Designing a minibinder against a gammaproteobacterial zinc ribbon-containing protein

Target, a zinc ribbon-containing protein from Gammaproteobacteria: MNDENFEKKLTAAYDKMMERLDDLLDDAEQQALPTLQRNLDKAKQQAIELKELTHDEAEKVAAYLRRDLHDAAEYLESSGKTFSNWLTFDLQLVEERMLELFASVADKTRLELEQLAQQAEKSQQYHTGEITGIGTLYCESCGCEMHFKKTSRIPPCPKCHKTTFNRKKLV

Starting binder: SPEREEELAEAKREFRERLQELIQRFLRDLAEARRNGGSEEEIDRIYSRFALKAFLAVFRFDGAAAAL

Predicted structure:
């Protein structure tokens, strides 16, 4: 009962923090180049200042979101040609300059978030009970695929019941 | 699976729409800055803002993880 309410609180907080991050990037009053890390820290502090989350809760949610963002940046960087083909072929909207811009963003974002991941000592591993956003996790033991359609608590692997996952497909 | 293929198609449509919005805003901001004699730093900020919001659109789109 209390665990379900806490889970709902943290999944909602993840979604809200992501929304604030996106909104903060629109701040035209920034004097320096915007960075993902700086604005994520601002979004975290807003949740604390508005008393929506305790400091410990906000740190936890920010860590979960930061991990997901780092994995997305790493995927985008490692799959750059595939992503460029997507933009050119499927969207038919992107000029060459835009493709170069996306590649540059992936590299800068990966380096920024990689430094944070090393400092936090959190690996790219995911564990049952943690929160993650939309996407796919793979059981490290059996390779079972779990697709999340919304921000969710990570359940045990439905096939082997083990509890450790990552964003990398086995093989 | 057909269900996963449908979810991917919908996610691609949502991402396309979001990216179009971001591109239009970027082009407006860039054109305005150039009209007003914006510095190279101001133009770099416009590019960086667009790039980071496009990255967040990729993240929120679910396509980075699901396209594998």
């Amino acid at each position: 009962m209390n665990d379900e309410n806490f889970e709902k609180k943290l999944t909602a907080a993840y979604d809200k923090m992501m929304e604030r991050l996106d909104d903060l990037l629109d701040d035209a009053e920034q004097q320096a180049l915007p960075t993902l890390q700086r604005n994520l820290d601002k979004a975290k502090q807003q949740a604390i200042e508005l008393k929506e989350l305790t400091h410990d809760e906000a740190e936890k949610v920010a860590a979960y979101l930061r991990r997901d963002l780092h994995d997305a940046a790493e995927y985008l960087e490692s799959s750059g040609k595939t992503f460029s083909n997507w933009l050119t072929f499927d969207l038919q909207l992107v000029e060459e300059r835009m493709l170069e811009l996306f590649a540059s963003v992936a590299d800068k974002t990966r380096l920024e978030l990689e430094q944070l991941a090393q400092q936090a000592e959190k690996s790219q591993q995911y564990h049952t009970g943690e929160i993650t956003g939309i996407g796919t996790l793979y059981c490290e033991s059996c390779g079972c695929e779990m697709h999340f359609k919304k921000t969710s608590r990570i359940p045990p692997c439905p096939k082997c019941h083990k509890t450790t996952f990552n964003r990398k497909k086995l093989v | 699976s057909p269900e996963r293929e449908e979810e991917l198609a919908e996610a691609k449509r949502e991402f396309r729409e979001r990216l179009q919005e971001l591109i239009q805003r970027f082009l407006r901001d860039l054109a305005e800055a150039r009209r007003n004699g914006g510095s190279e730093e101001e133009i770099d900020r416009i590019y960086s803002r667009f790039a980071l919001k496009a990255f967040l659109a990729v993240f929120r789109f679910d396509g980075a993880a699901a396209a594998l």

All structures and effects on binding described here come from computer prediction, not from laboratory measurement.

1. Swapping binder leucine 27 to arginine is predicted to leave the stability of the complex essentially unchanged. In the first helix, the leucine has no lasting partner, whereas the arginine forms a salt bridge with target Glu95. Exposed ion pairs often yield little, because water already solvates both charges well. The starting design remains the baseline.

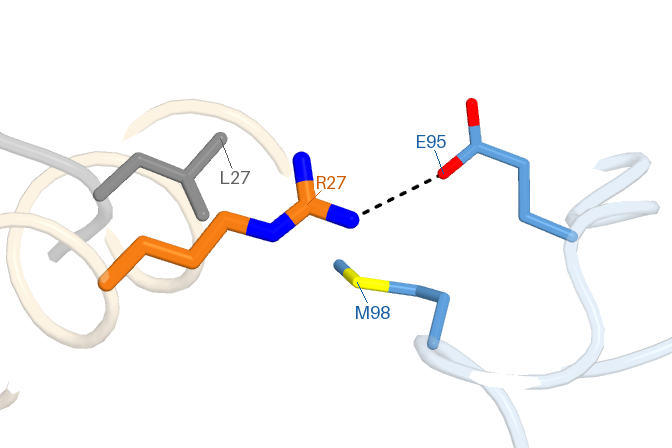
Leucine 27 to arginine near target Glu95 and Met98, with the old side chain in gray, the new one in orange and target residues in blue. In every panel, a dashed line is a polar contact in that particular model; a bond that most other predictions lack is treated as absent in the text.

2. Think of glutamine 20 to arginine, together with arginine 60 to phenylalanine, as a predicted downgrade to binding. Position 20 loses its contact with target Leu93. In the second helix, Phe60 still meets target Met18 but cannot keep the salt bridge to Asp22. Either loss could be responsible, and both swaps are dropped.

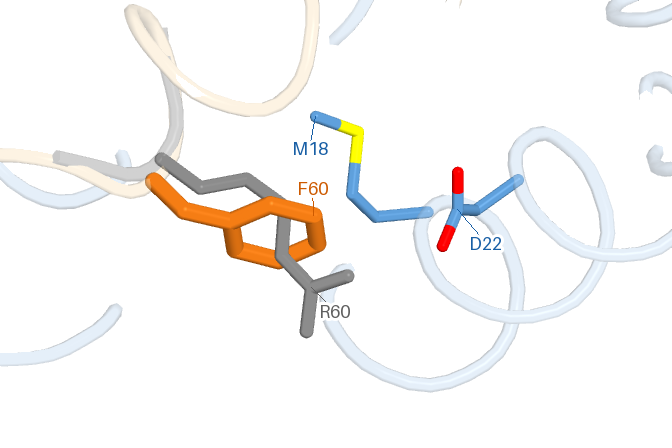
Arginine 60 to phenylalanine, with target Met18 and Asp22.

3. Predicted binding by the aspartate 44 to leucine variant resembles that of the baseline. The aspartate, in the second helix, only grazes target Leu33, while the leucine rests against it. The nonpolar match is closer but apparently insufficient by itself, so the baseline stands.

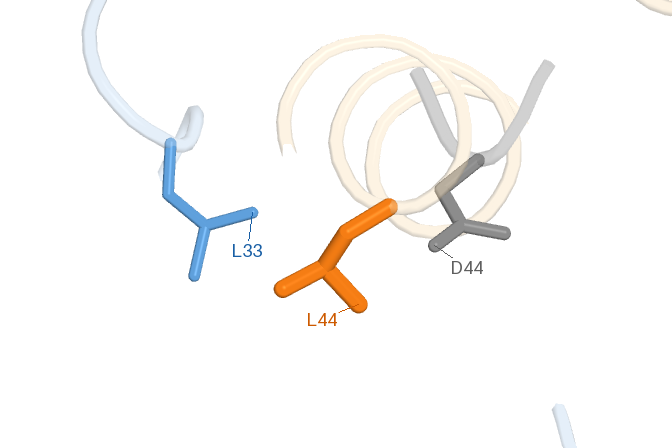
Aspartate 44 to leucine, with target Leu33.

4. Pairing arginine 25 to lysine with leucine 56 to proline severely destabilizes the modelled complex. In the baseline, Arg25 pairs with target Asp26, and Leu56 nestles among target Met18, Leu21, Asp22, Leu25 and Leu36. The variant cannot be placed reliably on the target. Helix-breaking proline is the likelier cause, although the swaps are not tested separately. Neither is kept.

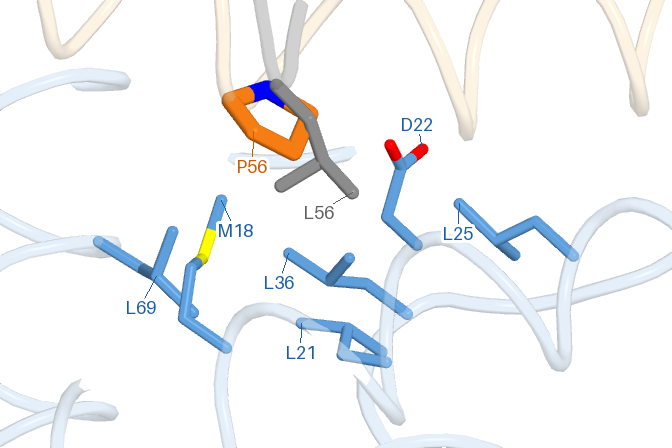
Leucine 56 to proline, with the variant laid onto the earlier design's pose beside target Met18, Leu21, Asp22, Leu25 and Leu36.

5. Think of isoleucine 23 to arginine, combined with aspartate 44 to leucine, as a predicted upgrade. Position 23 trades a glancing contact with target Met98 for a firmer one with Leu91, while Leu44 only brushes target Leu33. Binder Phe50 and Val58 also gain contacts with target Phe102 and Trp86, respectively. Since Leu44 alone is neutral, the gain probably comes from Arg23 or from the combination. Both swaps enter the baseline.

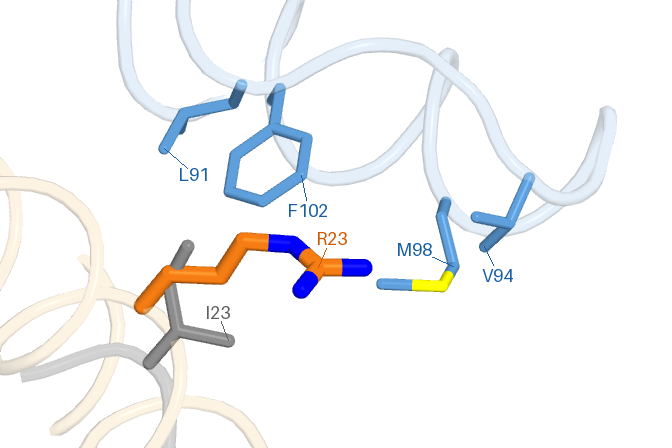
Isoleucine 23 to arginine, with target Leu91, Val94, Met98 and Phe102.

6. The arginine 23 to phenylalanine variant is expected to bind about as well as the new baseline. The ring gives up target Leu91 and only skims Met98. Neither the positive charge nor the Leu91 contact therefore seems essential, which leaves the preceding gain without a clear explanation. Arg23 stays.

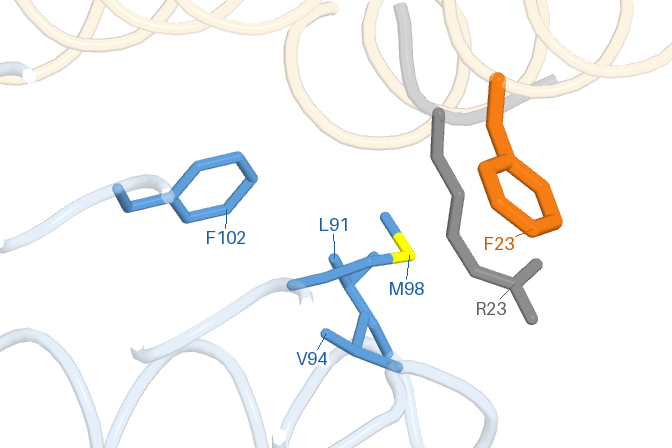
Arginine 23 to phenylalanine, with target Leu91, Val94, Met98 and Phe102.

7. Changing aspartate 62 to isoleucine is predicted to stabilize the complex. Late in the second helix, the aspartate hardly reaches target Tyr75 and Leu76, but isoleucine settles against both. A branched hydrocarbon can cover this aromatic and aliphatic surface without the cost of stripping water from a charge, which plausibly accounts for the gain. Ile62 joins the baseline.

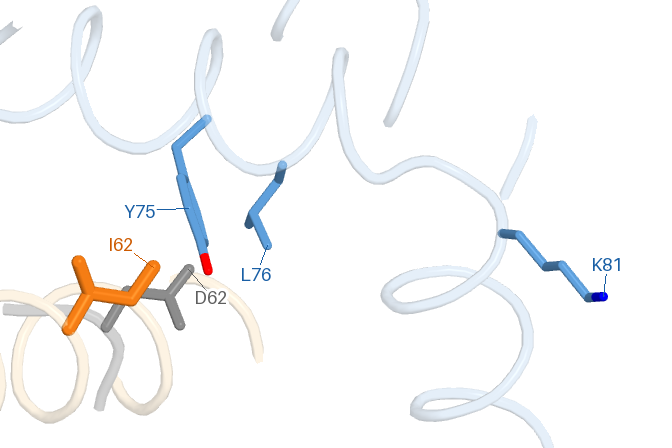
Aspartate 62 to isoleucine, with target Tyr75, Leu76 and Lys81.

8. Arginine 25 to asparagine, made alongside arginine 49 to tryptophan, counts as a downgrade to predicted binding. Trp49 keeps the contact with target Leu25 and adds Gln30 and Pro34. However, Asn25 forfeits the salt bridge to target Asp26, and binder Arg18 and Lys53 both lose theirs to Asp22. The lost charge pairing may outweigh the added surface, though neither swap can be singled out. Both are discarded.

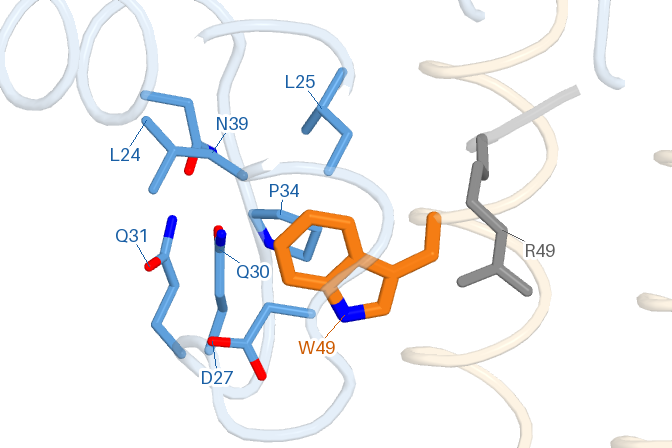
Arginine 49 to tryptophan, with target residues including Leu25, Gln30 and Pro34.

9. Predicted binding by the phenylalanine 55 to leucine variant falls far behind the baseline. From the second helix, the ring fits among target Leu36, Ala72, Ala73 and Leu76. Leucine loses all four and meets target Thr109 instead. Nonpolar character alone seems inadequate here, probably because the pocket needs the reach and breadth of a ring. Phe55 is retained.

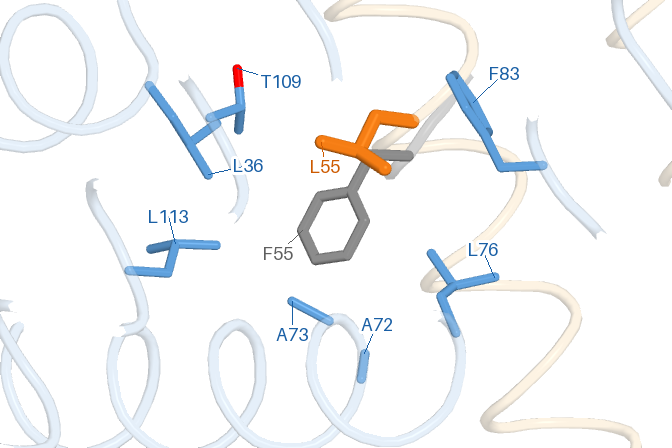
Phenylalanine 55 to leucine, with target residues including Leu36, Ala72, Ala73, Leu76 and Thr109.

10. Changing phenylalanine 55 to proline greatly destabilizes the computed complex. Proline abandons the same pocket and touches target Phe83, while binder Ser48 and Leu52 lose target Pro34 and Thr35, respectively. Helix distortion may contribute, but the leucine result suggests that losing the ring is costly enough. The swap is rejected.

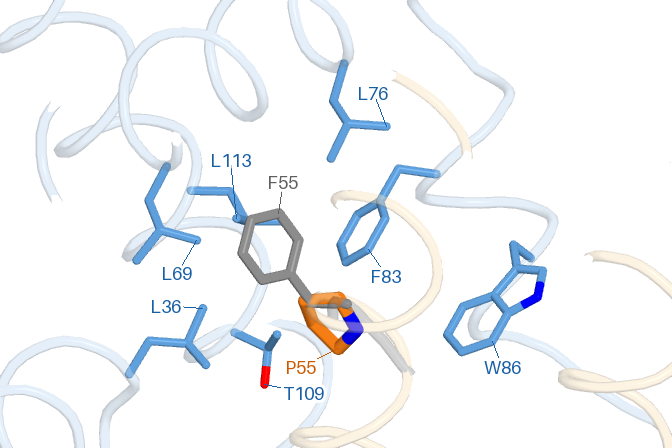
Phenylalanine 55 to proline, with target residues including Leu36, Leu76 and Phe83.

11. Think of glutamate 41 to aspartate, plus valine 58 to isoleucine, as neutral for predicted binding. Shortening the acid removes only faint contacts with target Gln31 and Leu33. Ile58 keeps target Leu76 and extends to Phe83. Both swaps preserve the original chemistry, which may explain the indifference, and neither is adopted.

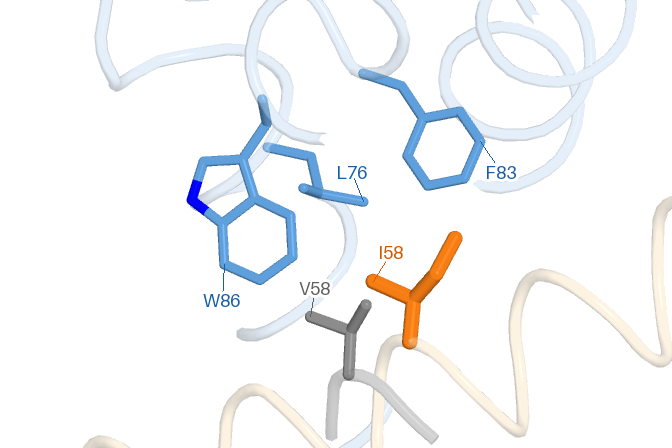
Valine 58 to isoleucine, with target Leu76, Phe83 and Trp86.

12. The tyrosine 47 to arginine variant roughly matches the baseline in modelled binding. The tyrosine, in the second helix, leans on target Leu101, whereas the arginine finds no stable partner. Unlike the ring at position 55, this one appears dispensable. With nothing gained, Tyr47 stays.

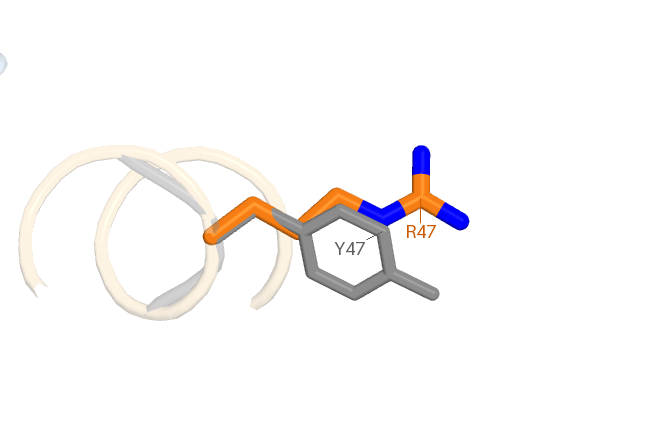
Tyrosine 47 to arginine, with the old binder laid onto the new pose and no target residue near enough to draw.

13. Swapping leucine 52 to aspartate is predicted to destabilize the complex. The leucine lies against target Leu25, Pro34 and Thr35, and aspartate keeps only Leu25. It gains a salt bridge to target Lys108 but also approaches the like charge of Glu112. Lost packing and repulsion probably outweigh the new ion pair, and Leu52 is kept.

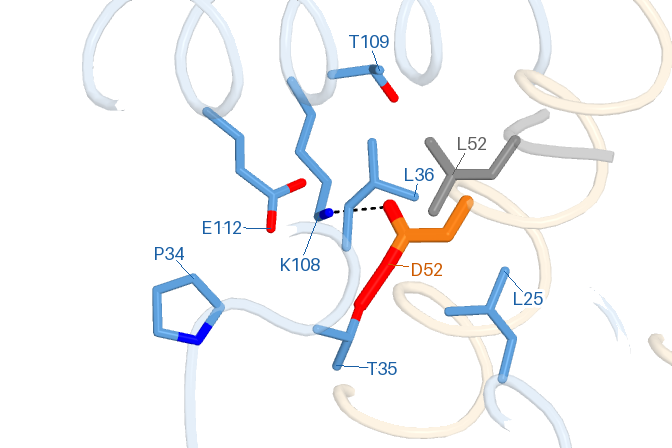
Leucine 52 to aspartate, with target residues including Leu25, Pro34, Thr35, Lys108 and Glu112.

14. Leucine 19 to methionine is a neutral swap for predicted binding. In the first helix, the leucine makes no persistent contact, while the longer, more flexible methionine reaches target Leu91. That touch seems too peripheral to matter, and the baseline is unchanged.

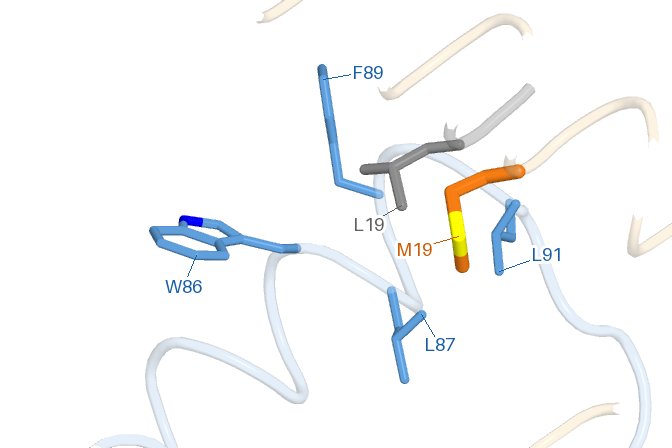
Leucine 19 to methionine, with target Trp86, Leu87, Phe89 and Leu91.

15. Expected binding by the leucine 19 to arginine variant is close to the baseline's. The arginine lies against target Trp86, a contact the leucine lacks, and binder Phe50 and Ala54 pick up target Leu87. Accepting both nonpolar and charged side chains, position 19 appears to contribute little. Leucine remains.

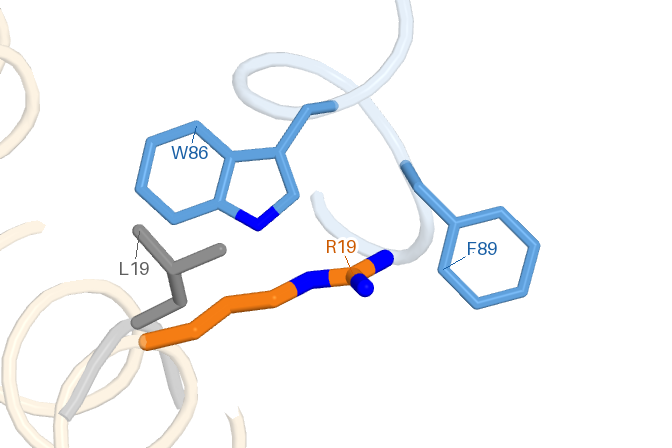
Leucine 19 to arginine, with target Trp86 and Phe89.

16. Leucine 52 to methionine, together with isoleucine 62 to phenylalanine, strongly destabilizes the predicted complex. Met52 keeps the leucine's partners and adds target Leu36 and Val105. Phe62 holds target Tyr75 but loses Leu76, and binder Ser48 leaves target Pro34. The new shapes may fit poorly, but the contacts do not explain so large a drop or assign it to either swap. Both are dropped.

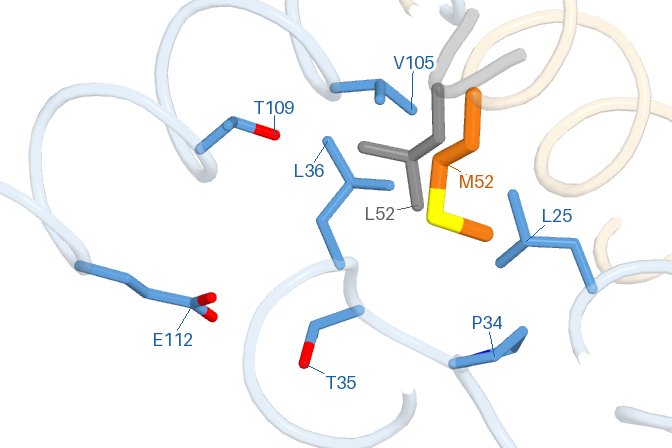
Leucine 52 to methionine, with target residues including Leu25, Pro34, Thr35, Leu36 and Val105.

17. Think of phenylalanine 50 to tyrosine as making no real difference to predicted binding. In this baseline, the second-helix phenylalanine has no consistent target contact, and neither does its replacement. The added hydroxyl apparently finds nothing to pair with, so Phe50 stays.

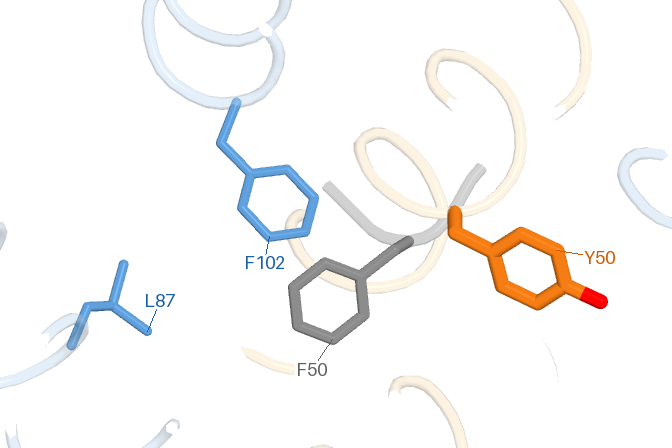
Phenylalanine 50 to tyrosine, with target Leu87 and Phe102.

18. Predicted binding by the isoleucine 62 to alanine variant trails the baseline. Alanine is too short to maintain contact with target Tyr75 and Leu76. This suggests that the benefit in step 7 depends on covering that surface, beyond simply removing a charge. Ile62 is kept.

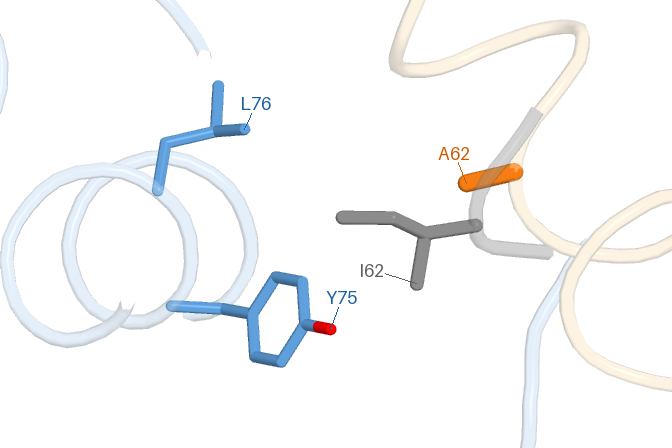
Isoleucine 62 to alanine, with target Tyr75 and Leu76.

The best design comes from step 7 and carries isoleucine 23 to arginine, aspartate 44 to leucine and aspartate 62 to isoleucine. It is predicted to bind far better than the starting design, with a confidently modelled interface.

Final binder: SPEREEELAEAKREFRERLQELRQRFLRDLAEARRNGGSEEEILRIYSRFALKAFLAVFRFIGAAAAL

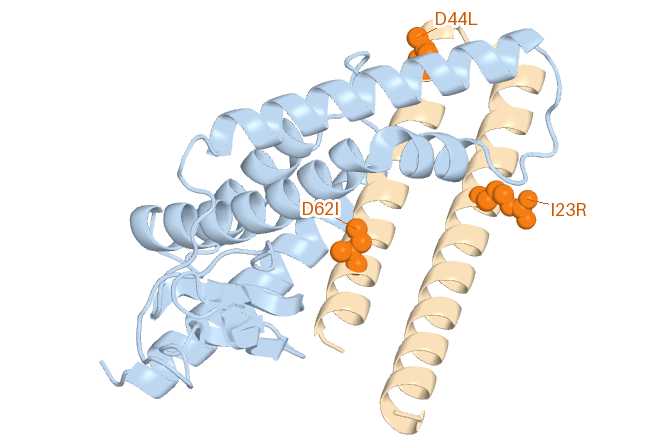
The final complex, with the target in pale blue, the binder in pale orange and side chains that differ from the start as orange spheres.

The predictions favor a binder whose second helix presents a closely fitted nonpolar face. The clearest preferences are phenylalanine at 55 for the pocket of target Leu36, Ala72, Ala73 and Leu76, isoleucine at 62 against Tyr75 and Leu76, and leucine at 52 against Leu25, Pro34 and Thr35. Binder Leu56 and Phe59 extend this face around target Met18, and binder Arg18, Arg25, Lys53 and Arg60 complement target Asp22 and Asp26, although none of these is tested alone. Binder Ala66 and Ala67, also untested, form backbone hydrogen bonds to a target strand at His147.

Binder positions 19, 27, 47 and 50 tolerate the swaps tried, and extra contacts at 19 and 27 bring no predicted gain. The models argue against proline within the second helix, a smaller side chain at 55 or 62, and an acid at 52 or 62. More tentatively, they disfavor giving up the salt bridges to target Asp22 and Asp26, or combining methionine at 52 with phenylalanine at 62.